Side-chain swaps in a minibinder against a PqqD family protein

Target, a PqqD family protein from Paenibacillaceae, or possibly one domain of it: MNHYIRKSSCETIVLDDETMILNPESLTITKISQVGGFCWSQLSAAQSVHTLSAAVQEHYGDTELSVEQDITEFLFDLLECGLIEAKE

Starting binder, 89 residues: MLKLEFLEGGRVKIYYDDKLIAELKIFGEDEEDIEEEIEKAIKAAEFFLKKVKIKKPVNILINFLKKLGKKKKRKFGIYFKVDLKKLFQ

The site combined a target strand, around Leu27 to Ile32, with a largely hydrophobic helical surface that included Val35, Cys39, Ile71, Phe74 and Leu78. The binder's fourth strand paired with the target strand through backbone hydrogen bonds, and the loop before it lay against the helices. All structures and changes in binding reported here were computed, not measured. Each mutant was compared with the parent sequence, the best design up to that point, and replaced it only if predicted to bind better.

Mutant 1. F76G removed a binder ring that rested against target Val35, Gly36, Cys39, Asp70, Ile71 and Phe74. The swap was predicted to make the binder bind worse. No reliable complex emerged. Glycine probably left this mostly nonpolar pocket empty and also made the loop more flexible.

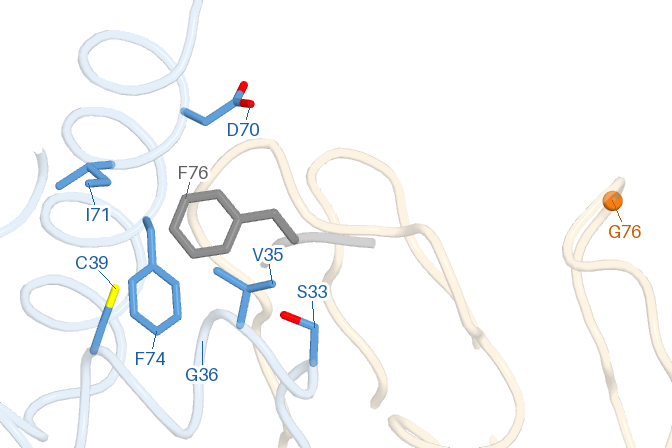
F76G overlaid on the parent's pose near target Val35, Cys39, Ile71 and Phe74, with the old side chain gray, the new one orange and target residues blue. Here and below, any dashes link polar atoms that lie close in one sampled model; the discussion ignores those that don't recur across predictions.

Mutant 2. G28E changed a binder loop glycine that had no persistent contact with the target. The mutant behaved in the prediction as a compromised binder, and its position on the target was uncertain. Contacts did not explain this, although the loop may have needed a backbone shape that glycine adopts more easily.

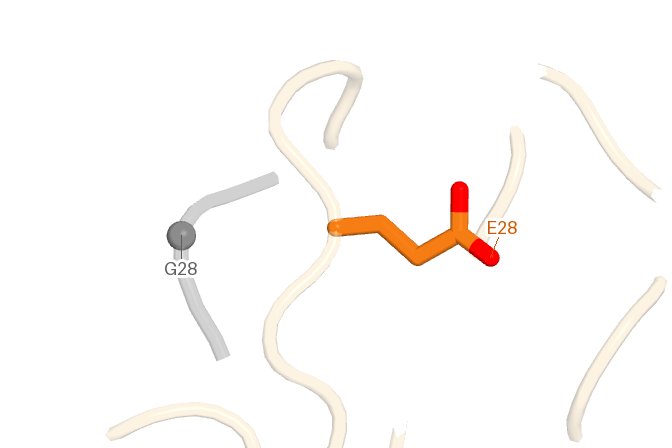
G28E overlaid on the parent's pose, with no target residue near enough to show.

Mutant 3. K66R+I78F+F80D changed binder Lys66, which made no lasting target contact; Ile78, which nestled among target Thr30, Ile32, Phe74, Asp77 and Leu78; and Phe80, which lay against target Lys31 and hydrogen-bonded to its backbone. The mutant was predicted to engage the target less strongly than the parent sequence did. It had no dependable pose. A ring may have crowded the space around position 78, and aspartate offered little nonpolar surface at 80, but neither effect was isolated.

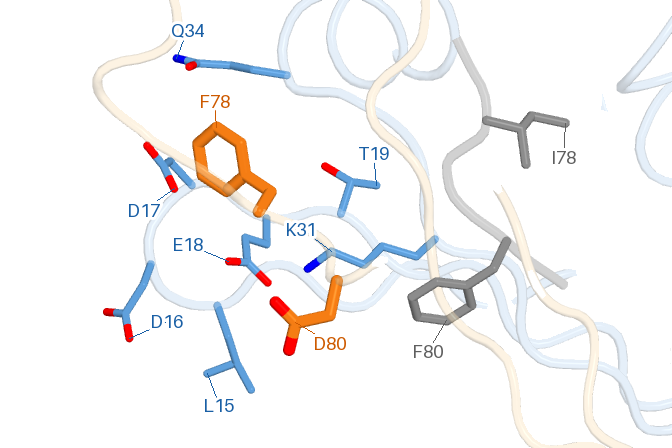
I78F and F80D overlaid on the parent's pose near target Leu15, Asp16, Glu18 and Lys31.

Mutant 4. K67E reversed the charge of a residue in the binder's second helix that did not steadily touch the target. The swap was predicted to improve binding and entered the parent sequence. Glu67 made no stable contact either, but binder Phe27 now reached target Cys81, binder Lys75 formed a salt bridge with target Glu64, and binder Val82 leaned on target Ile29. The effect was presumably indirect, perhaps through relief of repulsion in this lysine-rich stretch of the binder.

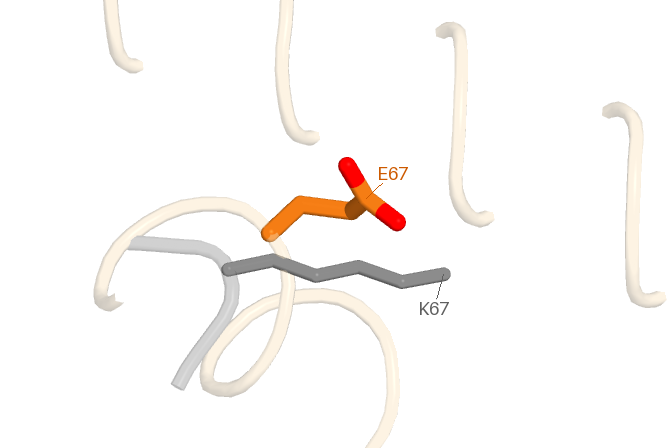
K67E, with no target residue close enough to be drawn.

Mutant 5. F27V shortened a side chain on the binder's third strand that touched target Asp77 and Cys81. With this swap introduced, the computed verdict was a large impairment. The binder could not be placed with confidence. Valine may have been too short to reach the target helix, or the ring may have supported the binder's own fold.

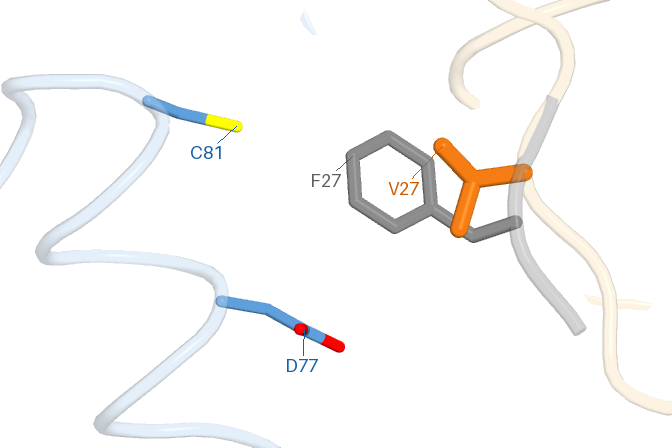
F27V overlaid on the parent's pose beside target Asp77 and Cys81.

Mutant 6. V82F enlarged a binder strand residue that shared a backbone hydrogen bond with target Ile29 and rested against it. The swap was predicted to make binding much worse, and no trustworthy pose was obtained. Strand pairing holds backbones close together, so a ring here probably had too little room.

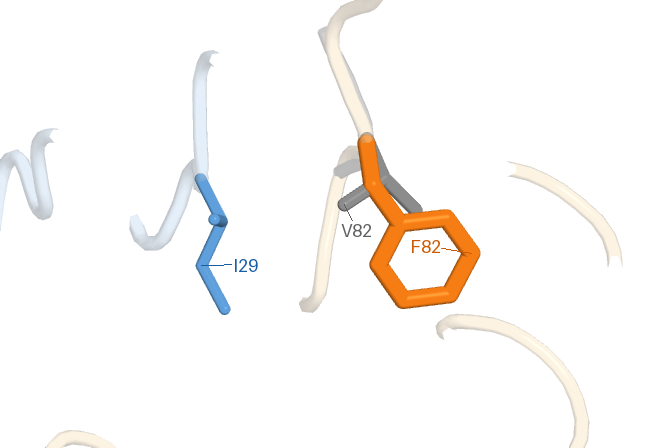
V82F beside target Ile29.

Mutant 7. F27M+G77D+I78V altered binder Phe27, which touched target Asp77 and Cys81; Gly77, whose backbone hydrogen-bonded to target Ser33; and Ile78, which sat against target Phe74, Leu78 and their neighbours. The mutant was modelled as a severely compromised binder, with no well-defined complex. Aspartate could have distorted the loop at Ser33, and the other swaps could have loosened hydrophobic packing. Their contributions could not be separated.

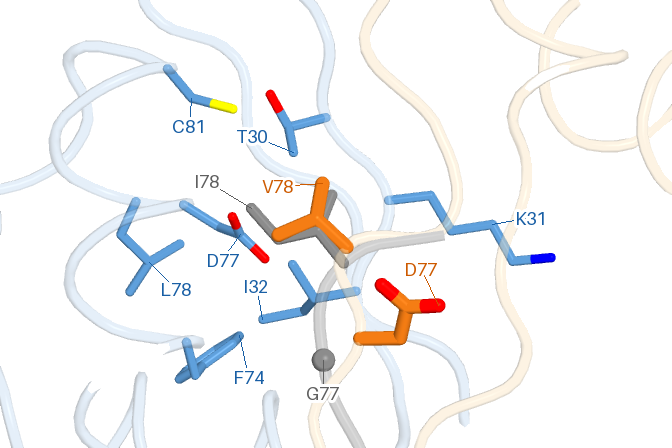
I78V and G77D near target Thr30, Ile32, Phe74, Asp77 and Leu78.

Mutant 8. K75M+F80L+D83Q+K85D replaced binder Lys75, salt-bridged to target Glu64, along with binder Phe80, Asp83 and Lys85, which lay against target Lys31, Thr28 and Leu27, respectively. Predicted engagement was far weaker than that of the parent sequence, and the pose was unresolved. Methionine could not keep the salt bridge, and the shorter Asp85 was probably a poor partner for a leucine, but no single swap could be blamed.

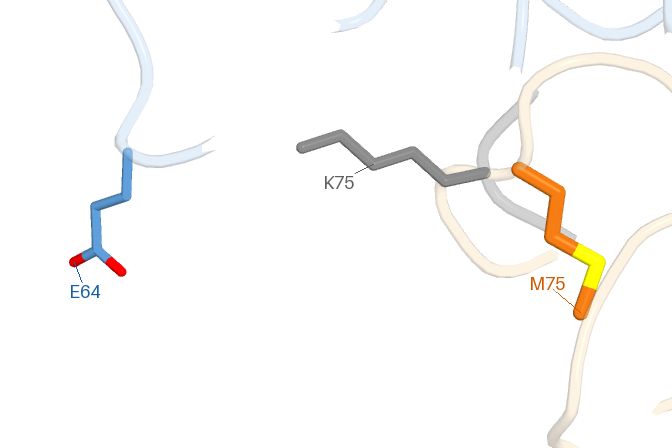
K75M near target Glu64.

Mutant 9. Y79R+F80K+V82E placed charges along the binder's pairing strand. Tyr79 had touched target Lys31, Ile32 and Ser33, Phe80 had touched target Lys31, and Val82 target Ile29, and each had contributed backbone hydrogen bonding. The swaps were predicted to impair binding greatly. No credible complex remained. Positive charges beside target Lys31 and a carboxylate against target Ile29 were plausible causes, though untested individually.

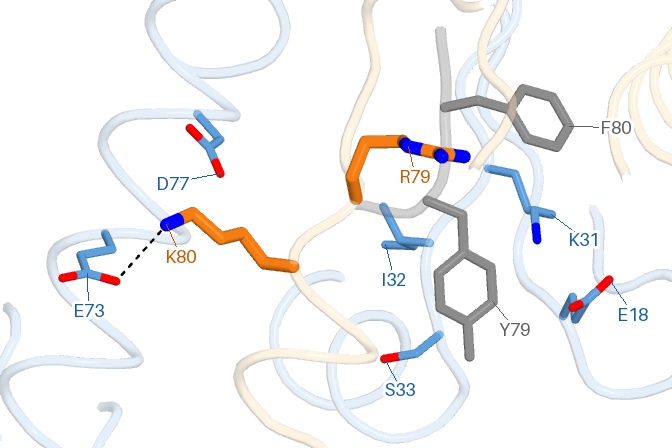
Y79R and F80K near target Glu18, Lys31, Ile32, Ser33 and Asp77.

Mutant 10. I78V+F80I+V82I exchanged hydrophobic residues for others at binder Ile78, set against the target helix bearing Phe74 and Leu78, and at Phe80 and Val82, paired with target Lys31 and Ile29. The computed verdict was a severe impairment, with no reliable placement. Valine and isoleucine generally suit strands, so the combined result suggested that side-chain size and shape mattered beyond hydrophobicity.

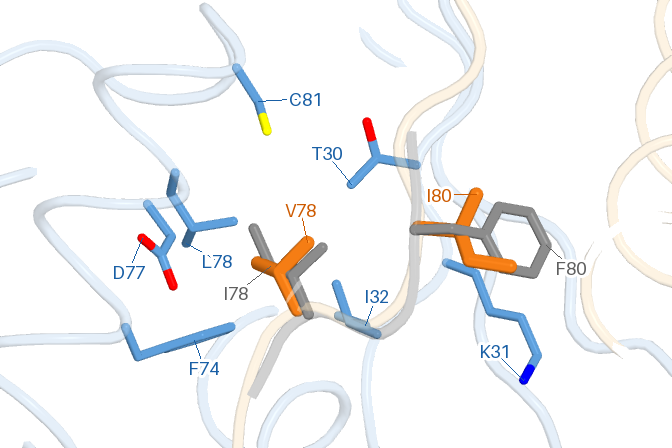
I78V and F80I near target Thr30, Lys31, Ile32, Phe74 and Leu78.

Mutant 11. K75R kept the positive charge of the binder loop residue that formed a salt bridge with target Glu64. The swap was predicted to make the binder bind worse. Arg75 bridged to target Asp62 instead and made a backbone hydrogen bond to target Ser33, while binder Phe88 gained contact with target Leu27. However, binder Phe76 lost touch with target Gly36, and binder Lys81 with target Thr28. The new interactions may have shifted the binder at the expense of its packing.

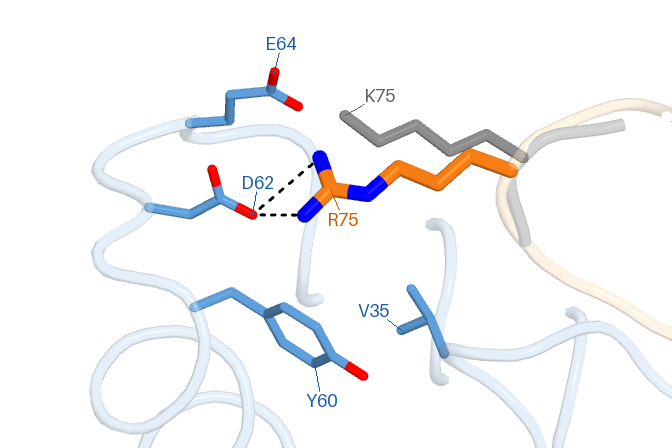
K75R near target Val35, Tyr60, Asp62 and Glu64.

Mutant 12. F76S put a small polar residue in place of the binder ring held among target Val35, Gly36, Cys39, Asp70, Ile71 and Phe74. The mutant behaved in the model as a badly compromised binder and lacked a convincing pose. Together with F76G, this suggested that the pocket needed a large nonpolar occupant.

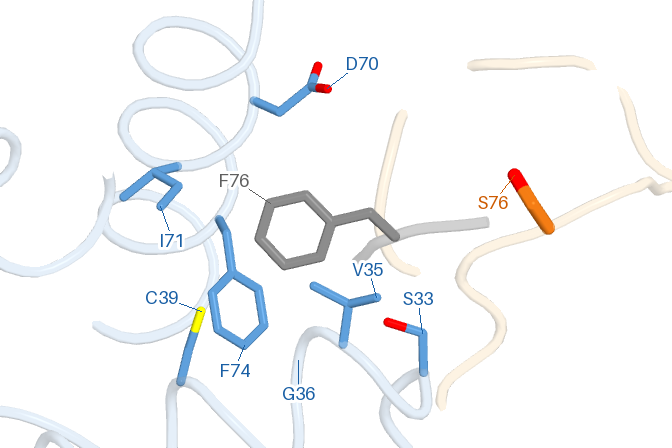
F76S overlaid on the parent's pose near target Val35, Cys39, Ile71 and Phe74.

Mutant 13. G69E added a charged side chain in the binder's second helix, where glycine only grazed target Glu18 and Lys31. The mutant was predicted to engage the target far less strongly than the parent sequence did. Its placement was uncertain. Glutamate may have crowded a close approach between the proteins or been repelled by target Glu18.

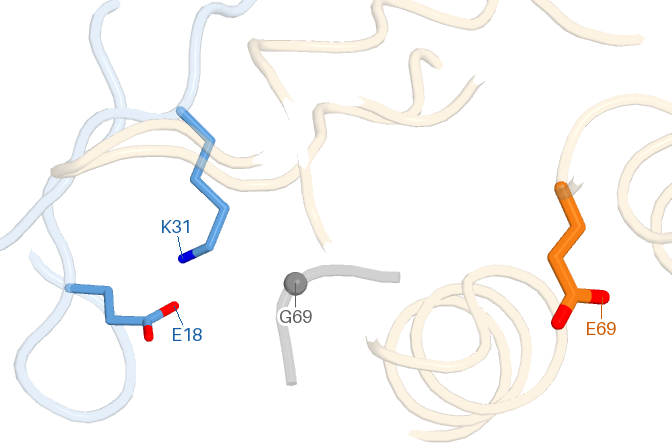
G69E overlaid on the parent's pose near target Glu18 and Lys31.

Mutant 14. G77A added a methyl group to the binder loop residue whose backbone hydrogen-bonded to target Ser33. The swap was predicted to impair binding heavily, and no dependable complex formed. Since the mutant containing G77D had also fared poorly, this position probably required either glycine's backbone freedom or its lack of bulk.

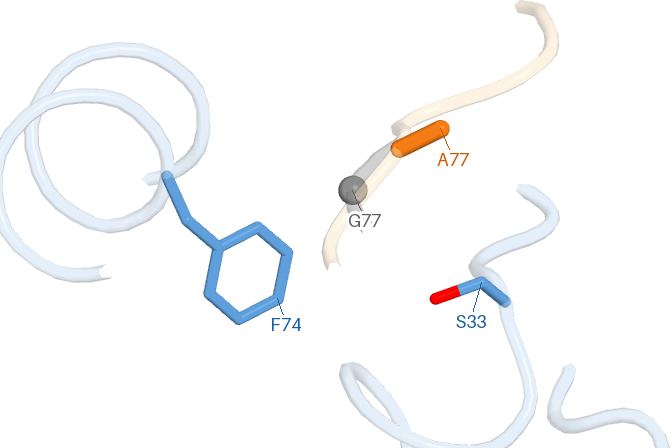
G77A near target Ser33 and Phe74.

Mutant 15. K40E+K81R+V82A changed binder Lys40, which had no sustained target contact; Lys81, which touched target Thr28 and Cys81; and Val82, which paired with and leaned on target Ile29. The computed verdict was improvement, and the mutant became the parent sequence. Glu40 stayed clear of the target, Arg81 kept the lysine's partners, and Ala82 kept the backbone hydrogen bond without the packing. Binder Phe27 lost its target contacts and the salt bridge from binder Lys75 disappeared, so neither seemed essential in this background. A smaller residue at 82 may have eased strand pairing, but no swap was isolated.

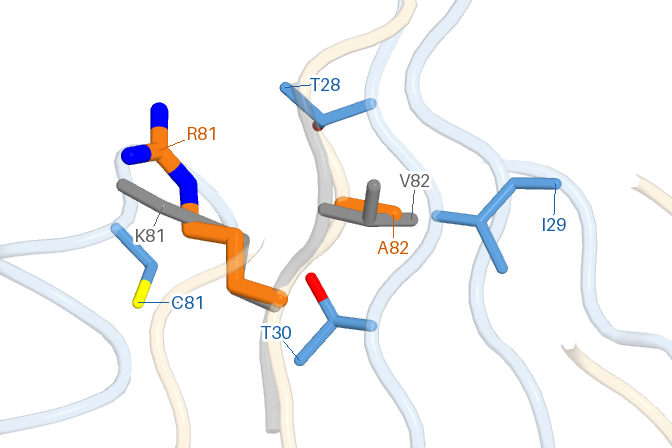
K81R and V82A near target Thr28, Ile29, Thr30 and Cys81.

Mutant 16. F6M+I60V+K72L altered the binder's first strand, its second helix and the following loop, at positions without persistent target contact. The swaps were predicted to make it bind better and were carried into the parent sequence. None of the new residues touched the target steadily. Contacts did not account for the gain, which may have arisen within the binder's fold.

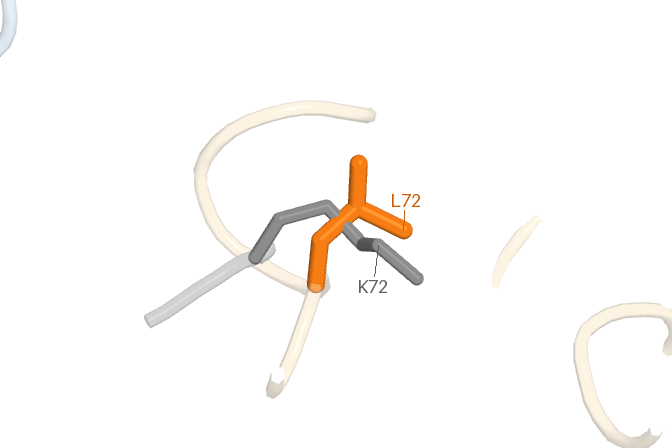
K72L, with no target residue within drawing distance.

Mutant 17. L49A+N59D+N63Y+Y79T combined swaps at binder helix positions that lacked steady target contact with one at binder Tyr79, which paired with target Lys31 and touched Lys31, Ile32 and Ser33. The mutant was modelled as an improved binder and became the parent sequence. The helix positions still made no lasting contact. Thr79 retained only the backbone bond and packing with target Lys31, and binder Arg81 lost target Thr28. Threonine's preference for strands may have helped, although the gain belonged to the whole set.

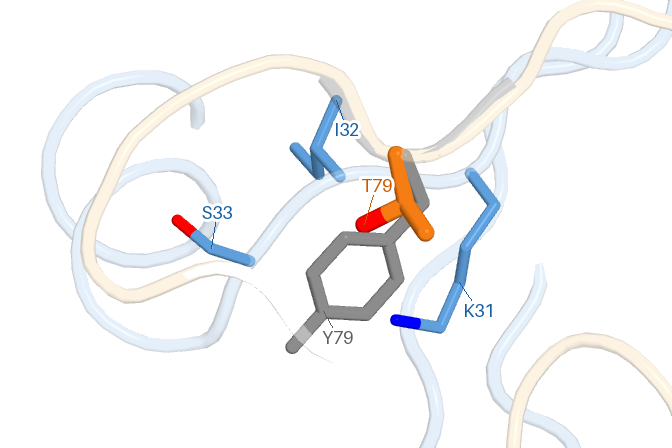
Y79T near target Lys31, Ile32 and Ser33.

Mutant 18. A82Y replaced the binder alanine that shared a backbone hydrogen bond with target Ile29. The mutant was predicted to engage the target far less strongly than the parent sequence did. Tyr82 kept that bond but added no packing. The contacts alone did not explain the loss, but the similar result with V82F pointed to poor tolerance of a ring here.

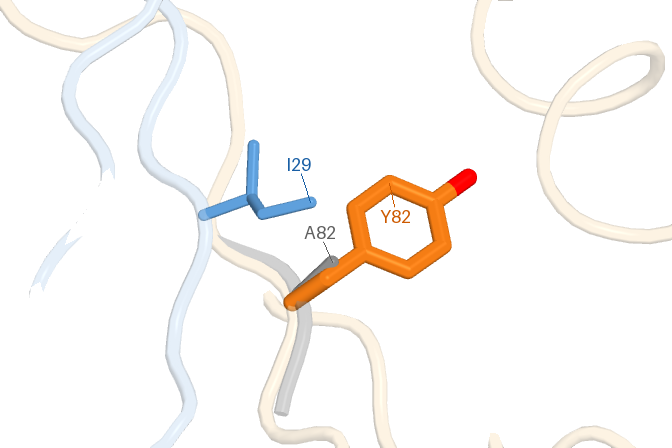
A82Y beside target Ile29.

The best design was mutant 17, which carried F6M+K40E+L49A+N59D+I60V+N63Y+K67E+K72L+Y79T+K81R+V82A. It was predicted to bind far better than the starting binder, with a confidently modelled interface.

Final binder: MLKLEMLEGGRVKIYYDDKLIAELKIFGEDEEDIEEEIEEAIKAAEFFAKKVKIKKPVDVLIYFLKELGKKLKRKFGITFRADLKKLFQ

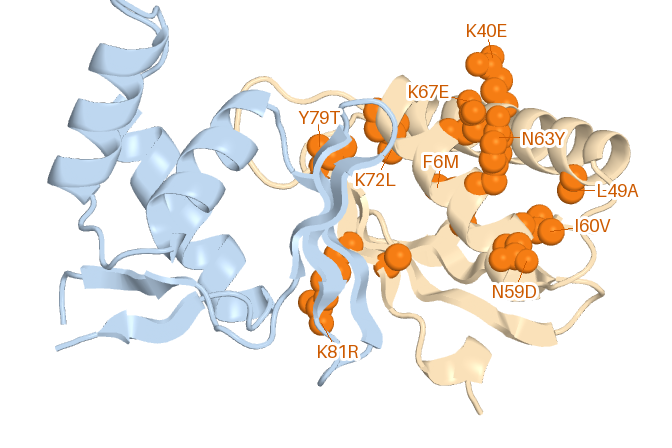
The final complex, with the target pale blue, the binder pale orange and the side chains that differ from the start as orange spheres.

Against this target, the predictions favored a large hydrophobic side chain at binder position 76, in the pocket around target Val35, Cys39, Ile71 and Phe74, followed by glycine at 77 against target Ser33. Ile78 on target Phe74 and Leu78 and Phe80 on target Lys31 were also worth keeping, although they were only changed in combinations. Binder residues 79, 80, 82 and 84 carried the backbone pairing with target Lys31, Ile29 and Leu27, with threonine sufficient at 79 and a small residue favored at 82. Around this core, binder Lys70 formed a salt bridge with target Asp16, Arg81 touched target Cys81, Lys85 hydrogen-bonded to the backbone of target Ser26, and Lys85 and Phe88 covered target Leu27.

The predictions disfavored small residues at binder position 76, even a methyl group at 77, rings at 82, a cluster of new charges at 79, 80 and 82, glutamate in place of Gly28 or Gly69, valine at 27 and arginine at 75. Every predicted gain included a swap away from the interface, so they favored preserving the pocket contacts and strand pairing while varying the supporting fold.